# Reshaping a nanobody against a clostridial HPr domain

A histidine sits on a β-strand of an HPr domain-containing protein from Clostridia, offering a ring that can both pack against a partner and form hydrogen bonds. Around it lie glycines, branched hydrophobic side chains, several aspartates and a lysine. This is the surface our binder, a nanobody, faces.

Target sequence: MIIKNVMLHSAEDLRQFMYQAMQSSEDIGVHTADGKIADAKSILGLMALDYTKPVKVVTEDSTFIKHISQWIVNDPE

Starting nanobody: QLQLVESGGGLVQAGGSMRLSCAASRNLLLYWVGWHRQAPGKQRELVAKIYVDETIYADSVKGRFTISRDNTKNTVYLQMNSLKVEDTAVYYCAAESATSGPDYWGQGTQVTVSS

Every structure and binding outcome here is a computer prediction, and none has been measured in the lab. Residues are numbered sequentially along each chain, without an antibody numbering scheme.

In the starting model, the nanobody's first binding loop, CDR1, reaches target residues including Asp27, Gly35 and Ile37, while CDR2 meets His31, Lys56 and Val58. A script picks the substitutions, and each variant is built from and compared with the best design so far, called the parent.

## 1. Leu29→Thr/Trp32→Val

In CDR1, Leu29 rests against the target's Met1 and Thr59, while Trp32 covers target Gly35 and Ile37 and hydrogen-bonds to the Gly35 backbone. With threonine and valine in their places, computed binding goes down.

The model no longer settles on a reliable pose. Both replacements are smaller, and valine's side chain cannot hydrogen-bond, so either could be responsible.

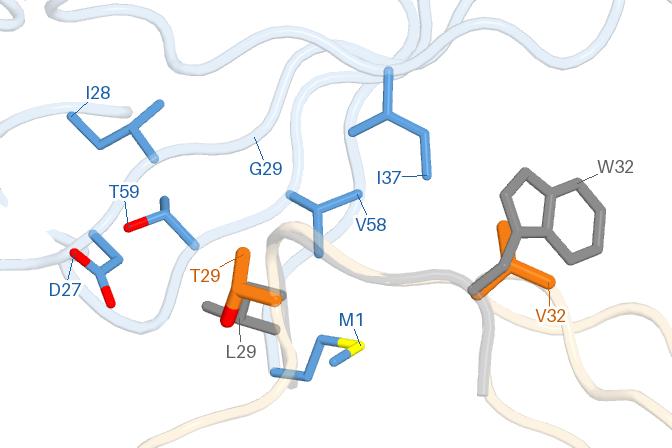
Binder Leu29→Thr/Trp32→Val near target Met1, Ile37 and Thr59, with old side chains in gray, new ones in orange and target residues in blue. These views use one predicted model apiece and draw its polar contacts as dashes; a bond that most other predictions lack is treated as absent in the text.

## 2. Tyr51→Ile/Ser97→Thr

The ring of Tyr51 in CDR2 lies against target His31 and Ile37, and Ser97 in CDR3 just grazes that same isoleucine. Making both β-branched brings a predicted loss.

The nanobody's placement becomes uncertain. Removing the flat ring may be the cost, although its effect cannot be separated from that of the threonine.

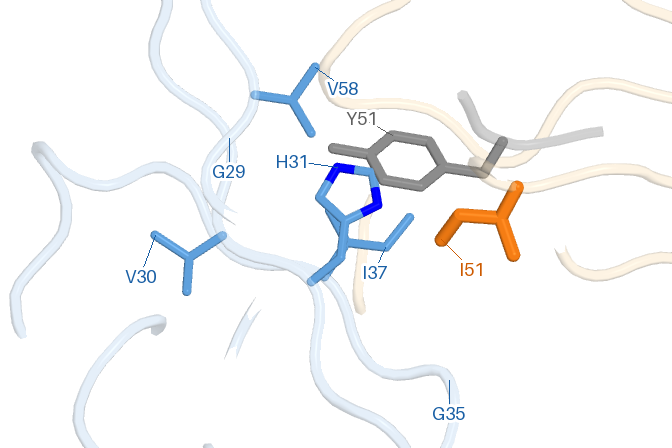
Binder Tyr51→Ile beside target His31, Gly35 and Ile37.

## 3. Asn27→His/Leu30→Phe

The binder's Asn27 hydrogen-bonds to the target's Asp27, and binder Leu30 touches both that aspartate and target Asp39. When both become rings, computed binding falls.

There is no dependable complex to inspect. The bulkier side chains may fit poorly beside these acids, and the starting design remains the parent.

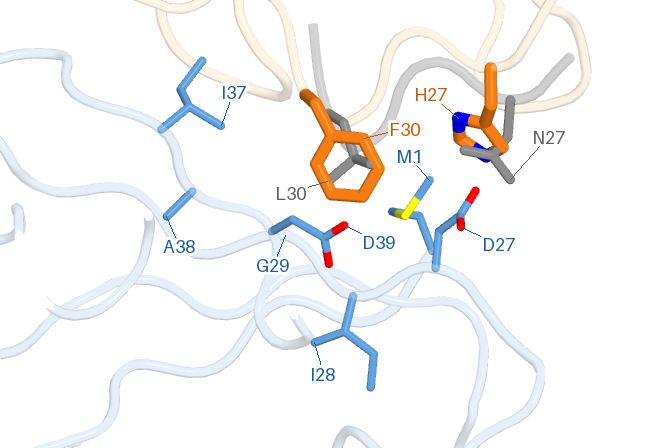
Binder Asn27→His/Leu30→Phe with target Asp27, Ile28 and Asp39.

## 4. Leu29→Ile/Glu54→Ser

Binder Leu29, which contacts target Met1 and Thr59, becomes its isomer. Glu54 in CDR2, which touches target His31 and forms a salt bridge with Lys56, shrinks to serine. The result is a predicted gain, and this variant becomes the parent.

Ile29 now lies against target Val58 and Thr59, while Ser54 makes no lasting contact. Isoleucine branches closer to the backbone than leucine, which may suit this patch, but either substitution could contribute.

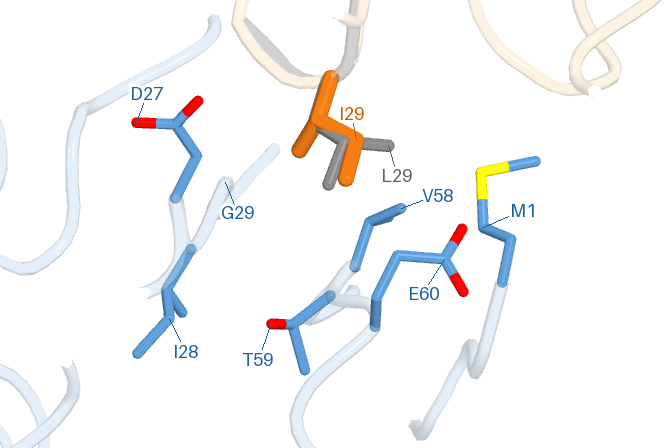
Binder Leu29→Ile among target Met1, Val58 and Thr59.

## 5. Trp32→Asn

Binder Trp32 donates a hydrogen bond to the backbone of target Gly35 and leans on Ile37. With the much smaller asparagine there, computed binding goes up, and the substitution is carried forward.

Asn32 keeps both interactions. Binder Ile29 now also reaches target Asp27 and Ile28, and its backbone hydrogen-bonds to His31, while binder Tyr51 leaves target His31 and Ile37. A compact donor probably does the indole's job while letting CDR1 settle closer.

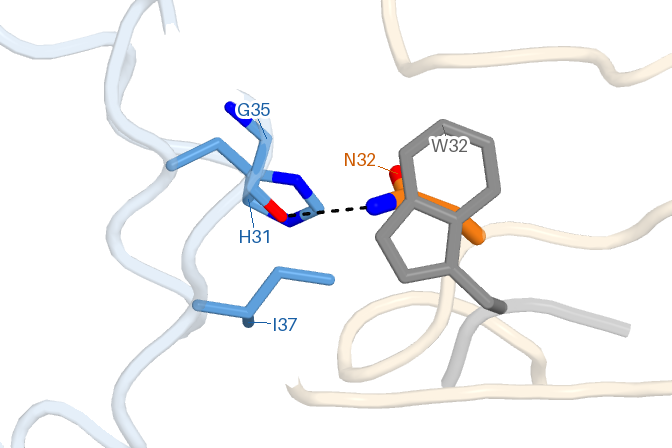
Binder Trp32→Asn facing target His31, Gly35 and Ile37.

## 6. Asn32→Trp/Thr99→Val

Tryptophan replaces binder Asn32 at target Gly35 and Ile37, and valine replaces Thr99, a CDR3 residue with no stable partner. Computed binding drops sharply.

Trp32 still bonds to Gly35, and Val99 finds nothing to hold. Binder Tyr51 returns to target His31 and Ile37, while His31 loses its bond to binder Ile29 and its contact with binder Val52. Undoing the previous rearrangement is a likely cause, though valine may add to the loss.

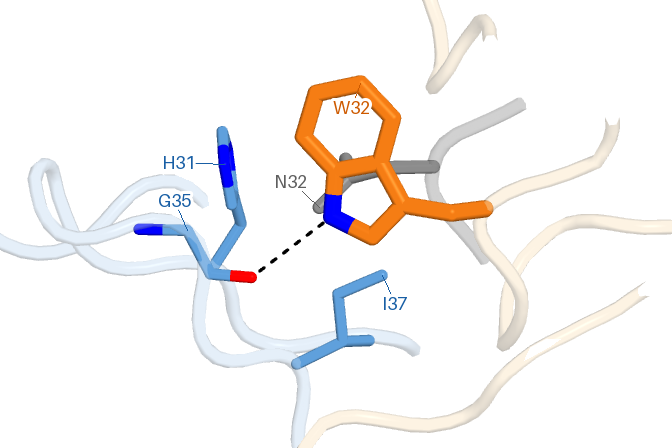
Binder Asn32→Trp next to target His31, Gly35 and Ile37.

## 7. Ile29→Val/Leu30→Gln

Binder Ile29 touches target Asp27, Ile28, Val58 and Thr59, and its neighbor Leu30 touches target Asp39. Trimming the first and making the second polar leaves computed binding about level, so the parent stays.

Val29 keeps the backbone bond to target His31 but no longer reaches Ile28. Gln30 contacts target Ile28 and Asp39, hydrogen-bonding to the backbone of the first and to the aspartate itself. The changes may offset each other, or the new bonds may only repay the cost of shedding water.

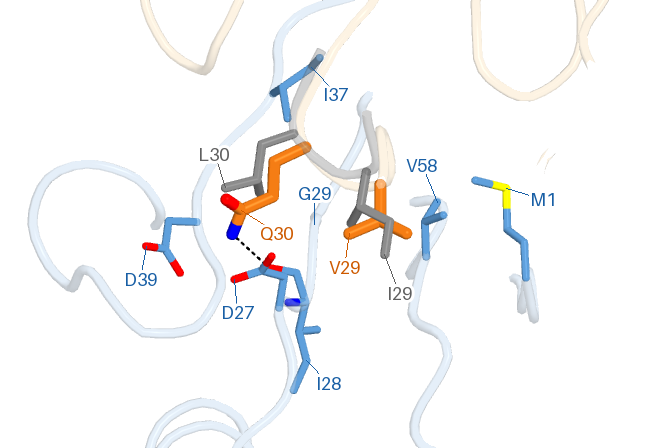
Binder Ile29→Val/Leu30→Gln near target Ile28, Asp39 and Val58.

## 8. Asn27→Lys/Leu30→Thr

Lysine takes over from binder Asn27, a hydrogen-bond partner of target Asp27, and threonine from binder Leu30, beside target Asp39. A large predicted loss follows.

No trustworthy pose emerges to explain it. Lysine might be expected to suit a nearby aspartate, but a salt bridge needs suitable geometry too, and the shorter threonine may give up useful packing.

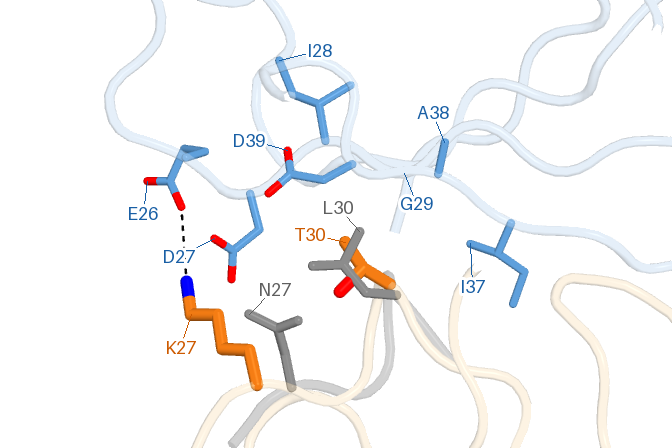
Binder Asn27→Lys/Leu30→Thr with target Glu26, Asp27 and Asp39.

## 9. Ile29→Leu

Binder Ile29, spanning target Asp27, Ile28, Val58 and Thr59, reverts to leucine with nothing else changed. Computed binding goes down.

Leu29 retains target Val58, Thr59 and the backbone bond to His31, but trades Asp27 and Ile28 for Met1. Since the two side chains contain the same atoms, the preference for isoleucine probably comes from shape.

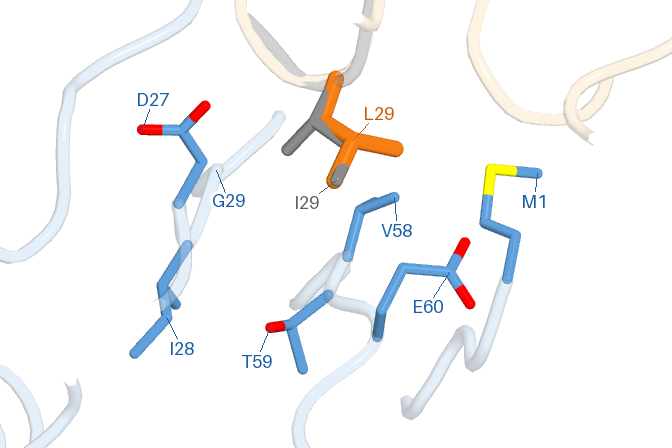
Binder Ile29→Leu among target Met1, Asp27, Ile28 and Val58.

## 10. Asn32→Ile

Binder Asn32 bonds to the target's Gly35 backbone and touches Ile37. Swapping it for isoleucine, which is entirely nonpolar, sends computed binding far down.

The model cannot place the nanobody with confidence. Isoleucine has no side-chain donor for the target's carbonyl, and its early branch may also crowd the site.

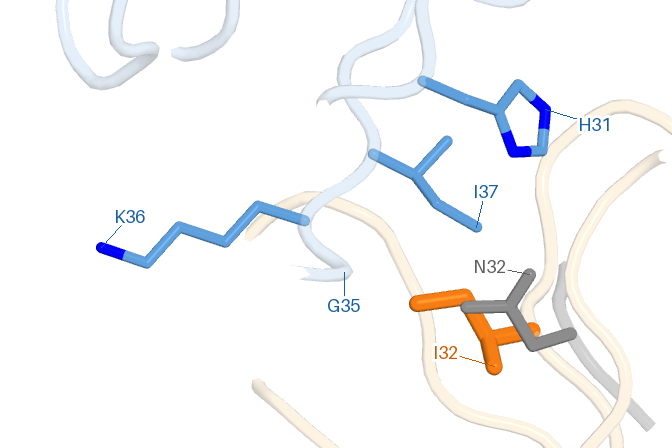
Binder Asn32→Ile beside target Gly35, Lys36 and Ile37.

## 11. Asn32→Trp/Asp53→Glu

Binder Asn32, at target Gly35 and Ile37, becomes tryptophan, while binder Asp53, salt-bridged to target Lys56, grows by one carbon. Together they give a predicted loss.

Glu53 leaves the lysine and only brushes target Ile3. Trp32 preserves the local contacts, but binder Ile29 loses target Asp27, Ile28 and its bond to His31. Both disturbances could matter.

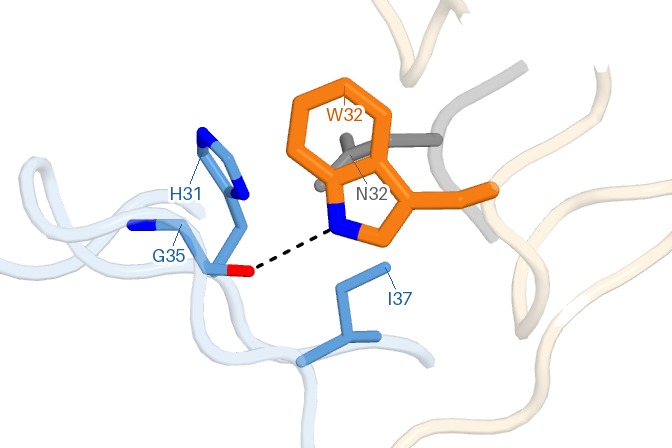
Binder Asn32→Trp with target His31, Gly35 and Ile37.

## 12. Asn32→Tyr

Here a phenol ring replaces the amide that links binder Asn32 to the backbone of target Gly35. The predicted loss is large.

The binding pose is left unresolved. Tyrosine can donate a hydrogen bond, so that ability alone seems insufficient. Its hydroxyl probably sits too far out to stand in for the short amide.

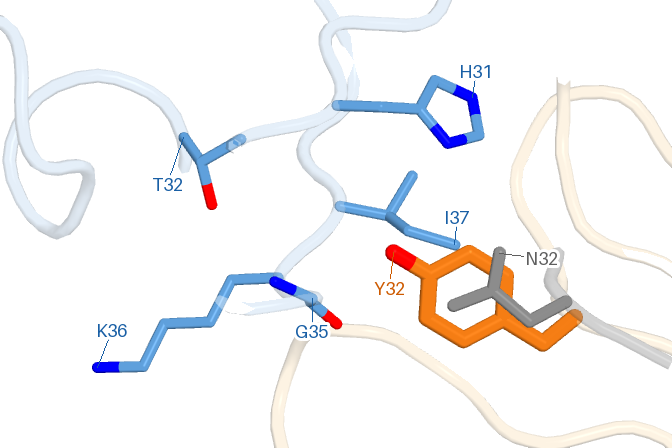
Binder Asn32→Tyr near target His31, Thr32, Gly35 and Ile37.

## 13. Asn32→Trp/Asp103→Ser

This variant pairs tryptophan in place of binder Asn32, the Gly35 partner, with serine in place of Asp103, a CDR3 residue without a persistent target contact. Computed binding declines.

Ser103 is equally unengaged. Trp32 holds target Gly35 and Ile37, but target His31 again exchanges binder Ile29 and Val52 for Tyr51. The recurring pattern points toward the tryptophan.

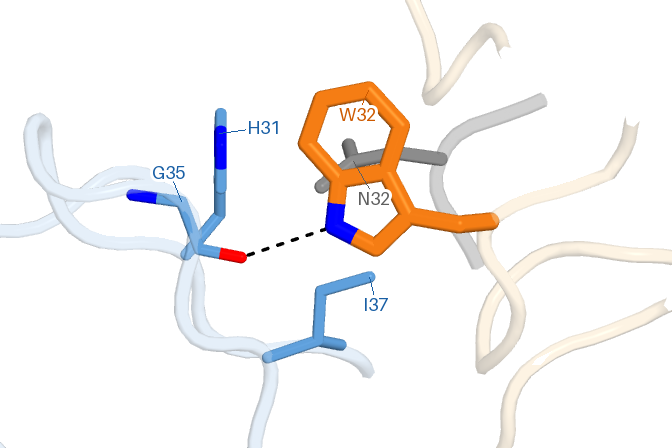
Target His31, Gly35 and Ile37 around binder Asn32→Trp.

## 14. Ser54→Arg/Ser100→Glu

Neither Ser54 in CDR2 nor Ser100 in CDR3 consistently touches the target. Giving them opposite charges raises computed binding, and both substitutions enter the parent.

Arg54 hydrogen-bonds to the backbone of Ala33 in a target loop, while Glu100 gains no partner. Binder Asp53 loses its salt bridge to target Lys56. Arginine's long reach is a plausible source of the gain, though it is not tested alone.

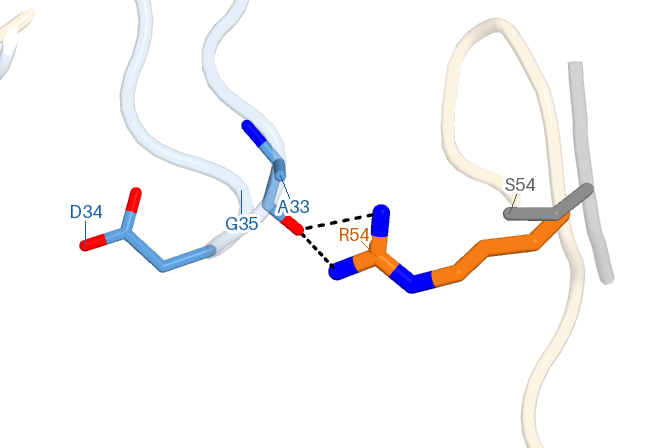
Binder Ser54→Arg beside target Ala33, Asp34 and Gly35.

## 15. Tyr31→Phe/Glu100→Ala

Binder Tyr31, which only skims target His31 and Ile37, loses its hydroxyl, and the unengaged binder Glu100 becomes alanine. Computed binding goes up, making this the new parent.

Phe31 remains marginal and Ala100 has no regular contact, but binder Thr99 gains a hydrogen bond to the backbone of target Ile37. The substituted residues' own contacts do not explain the gain, which may come indirectly from how CDR3 sits.

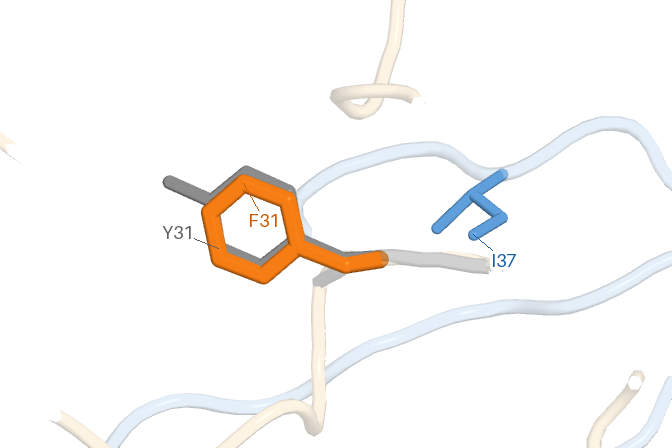
Binder Tyr31→Phe near target Ile37.

## 16. Asn32→Trp/Arg54→Glu

Binder Asn32 and Arg54 bond to the target backbone at Gly35 and Ala33, respectively. Restoring the starting residues at both positions causes a steep predicted loss.

Glu54, whose carboxylate cannot donate to a carbonyl, makes only glancing contact with target His31 and Lys56. Trp32 keeps the Gly35 bond, but binder Ile29 and Val52 lose their hold on His31. The two effects may add up.

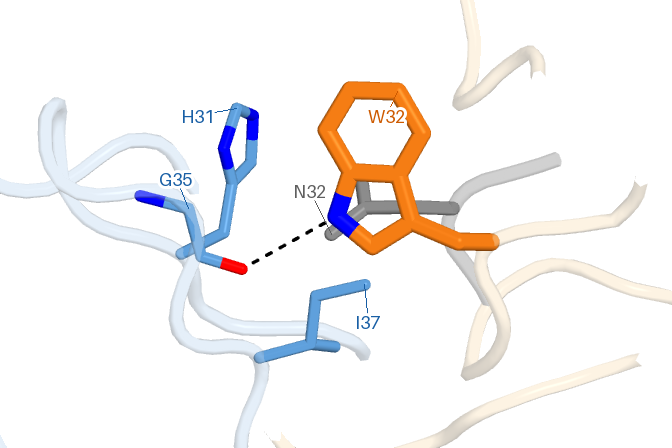
Binder Asn32→Trp opposite target His31, Gly35 and Ile37.

## 17. Ile29→Thr/Tyr51→His

Threonine replaces binder Ile29 amid target Asp27, Ile28, Val58 and Thr59, and histidine replaces binder Tyr51, now resting on target Gly35. Computed binding falls a long way.

Thr29 keeps the backbone bond to target His31 but packs against Val58 alone, and His51 scarcely reaches Gly35. Binder Thr99 also loses its hydrogen bonds to target Ile37. Smaller, more polar side chains probably leave the interface underfilled.

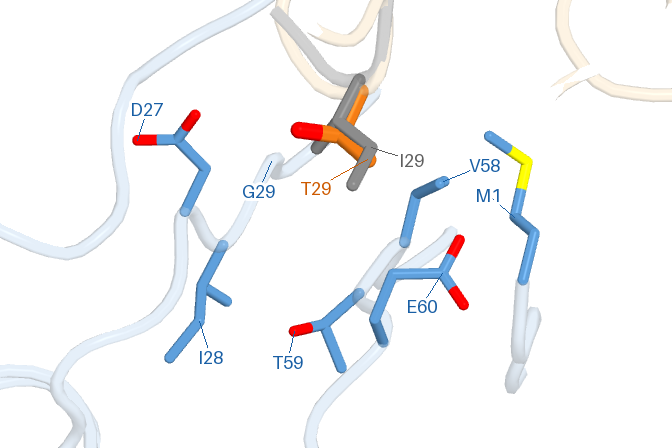
Binder Ile29→Thr among target Asp27, Ile28, Val58 and Thr59.

## 18. Asn32→Trp/Ala98→Gly

Binder Asn32, at target Gly35 and Ile37, becomes tryptophan, and Ala98 in CDR3 gives up its methyl group beside target Ile37 and Ala38. The pair produces a large predicted loss.

Gly98 makes no sustained contact. Trp32 keeps the local interactions, but binder Ile29 lets go of target Asp27, Ile28 and His31. Lost packing and a more flexible CDR3 may compound the effect of the tryptophan.

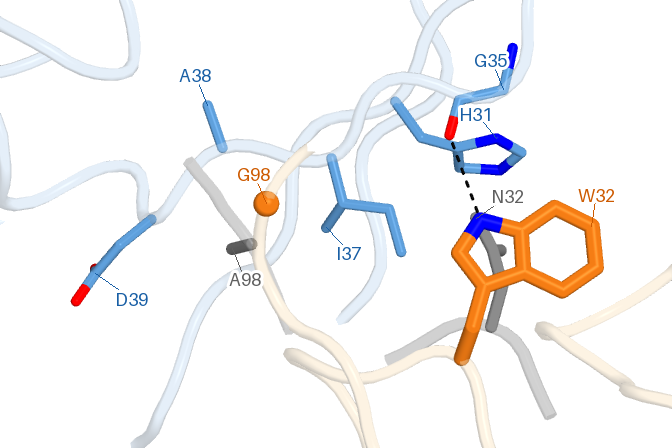
Binder Asn32→Trp/Ala98→Gly with target Gly35, Ile37 and Ala38.

## What this target wants from a binder

The best design is variant 15, whose predicted binding is far above that of the start and whose interface is modelled with confidence. Its net changes are Leu29→Ile/Tyr31→Phe/Trp32→Asn/Glu54→Arg/Ser100→Ala.

Final nanobody: QLQLVESGGGLVQAGGSMRLSCAASRNLILFNVGWHRQAPGKQRELVAKIYVDRTIYADSVKGRFTISRDNTKNTVYLQMNSLKVEDTAVYYCAAESATAGPDYWGQGTQVTVSS

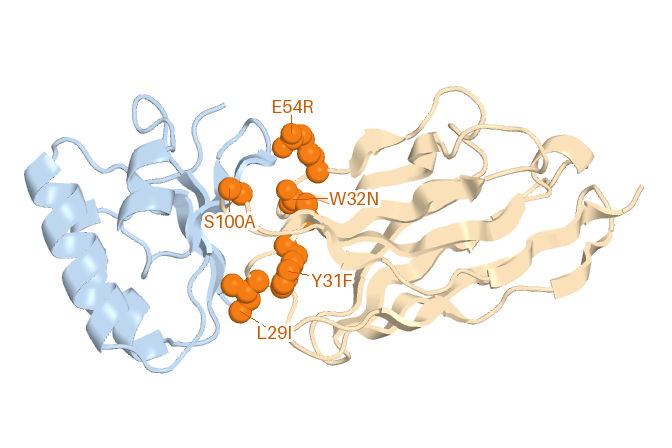
The whole final complex, with the target in pale blue, the binder in pale orange and side chains that differ from the start as orange spheres.

The predictions speak most clearly about two CDR1 positions. At binder position 32 they favor asparagine, a compact donor to the target's Gly35 backbone, over tryptophan, tyrosine or isoleucine. At position 29 they favor a β-branched hydrophobic side chain, with isoleucine spanning target Asp27, Ile28, Val58 and Thr59 while its backbone bonds to His31. Valine is tolerated there alongside binder Gln30, but leucine does worse, as do both variants with threonine.

Evidence elsewhere comes from paired substitutions and is less certain. The favored design reaches the target backbone at Ala33 with a long donor, Arg54, and at Ile37 with Thr99. It lays the Tyr51 ring over target Gly35 and the small Ala98 against target Ile37 and Ala38. It also keeps binder Asn27 and Leu30 beside the target's Asp27 and Asp39. Binder Arg26, salt-bridged to target Asp27, and binder Val52, nestled among target Ile3, His31, Lys56 and Val58, are never varied.

Overall, the predictions favor snug packing and hydrogen bonds to the target's exposed backbone, while salt bridges to its Lys56 appear expendable. They argue against bulky or purely nonpolar side chains at binder position 32, and against thinning the packing at positions 29, 51 and 98.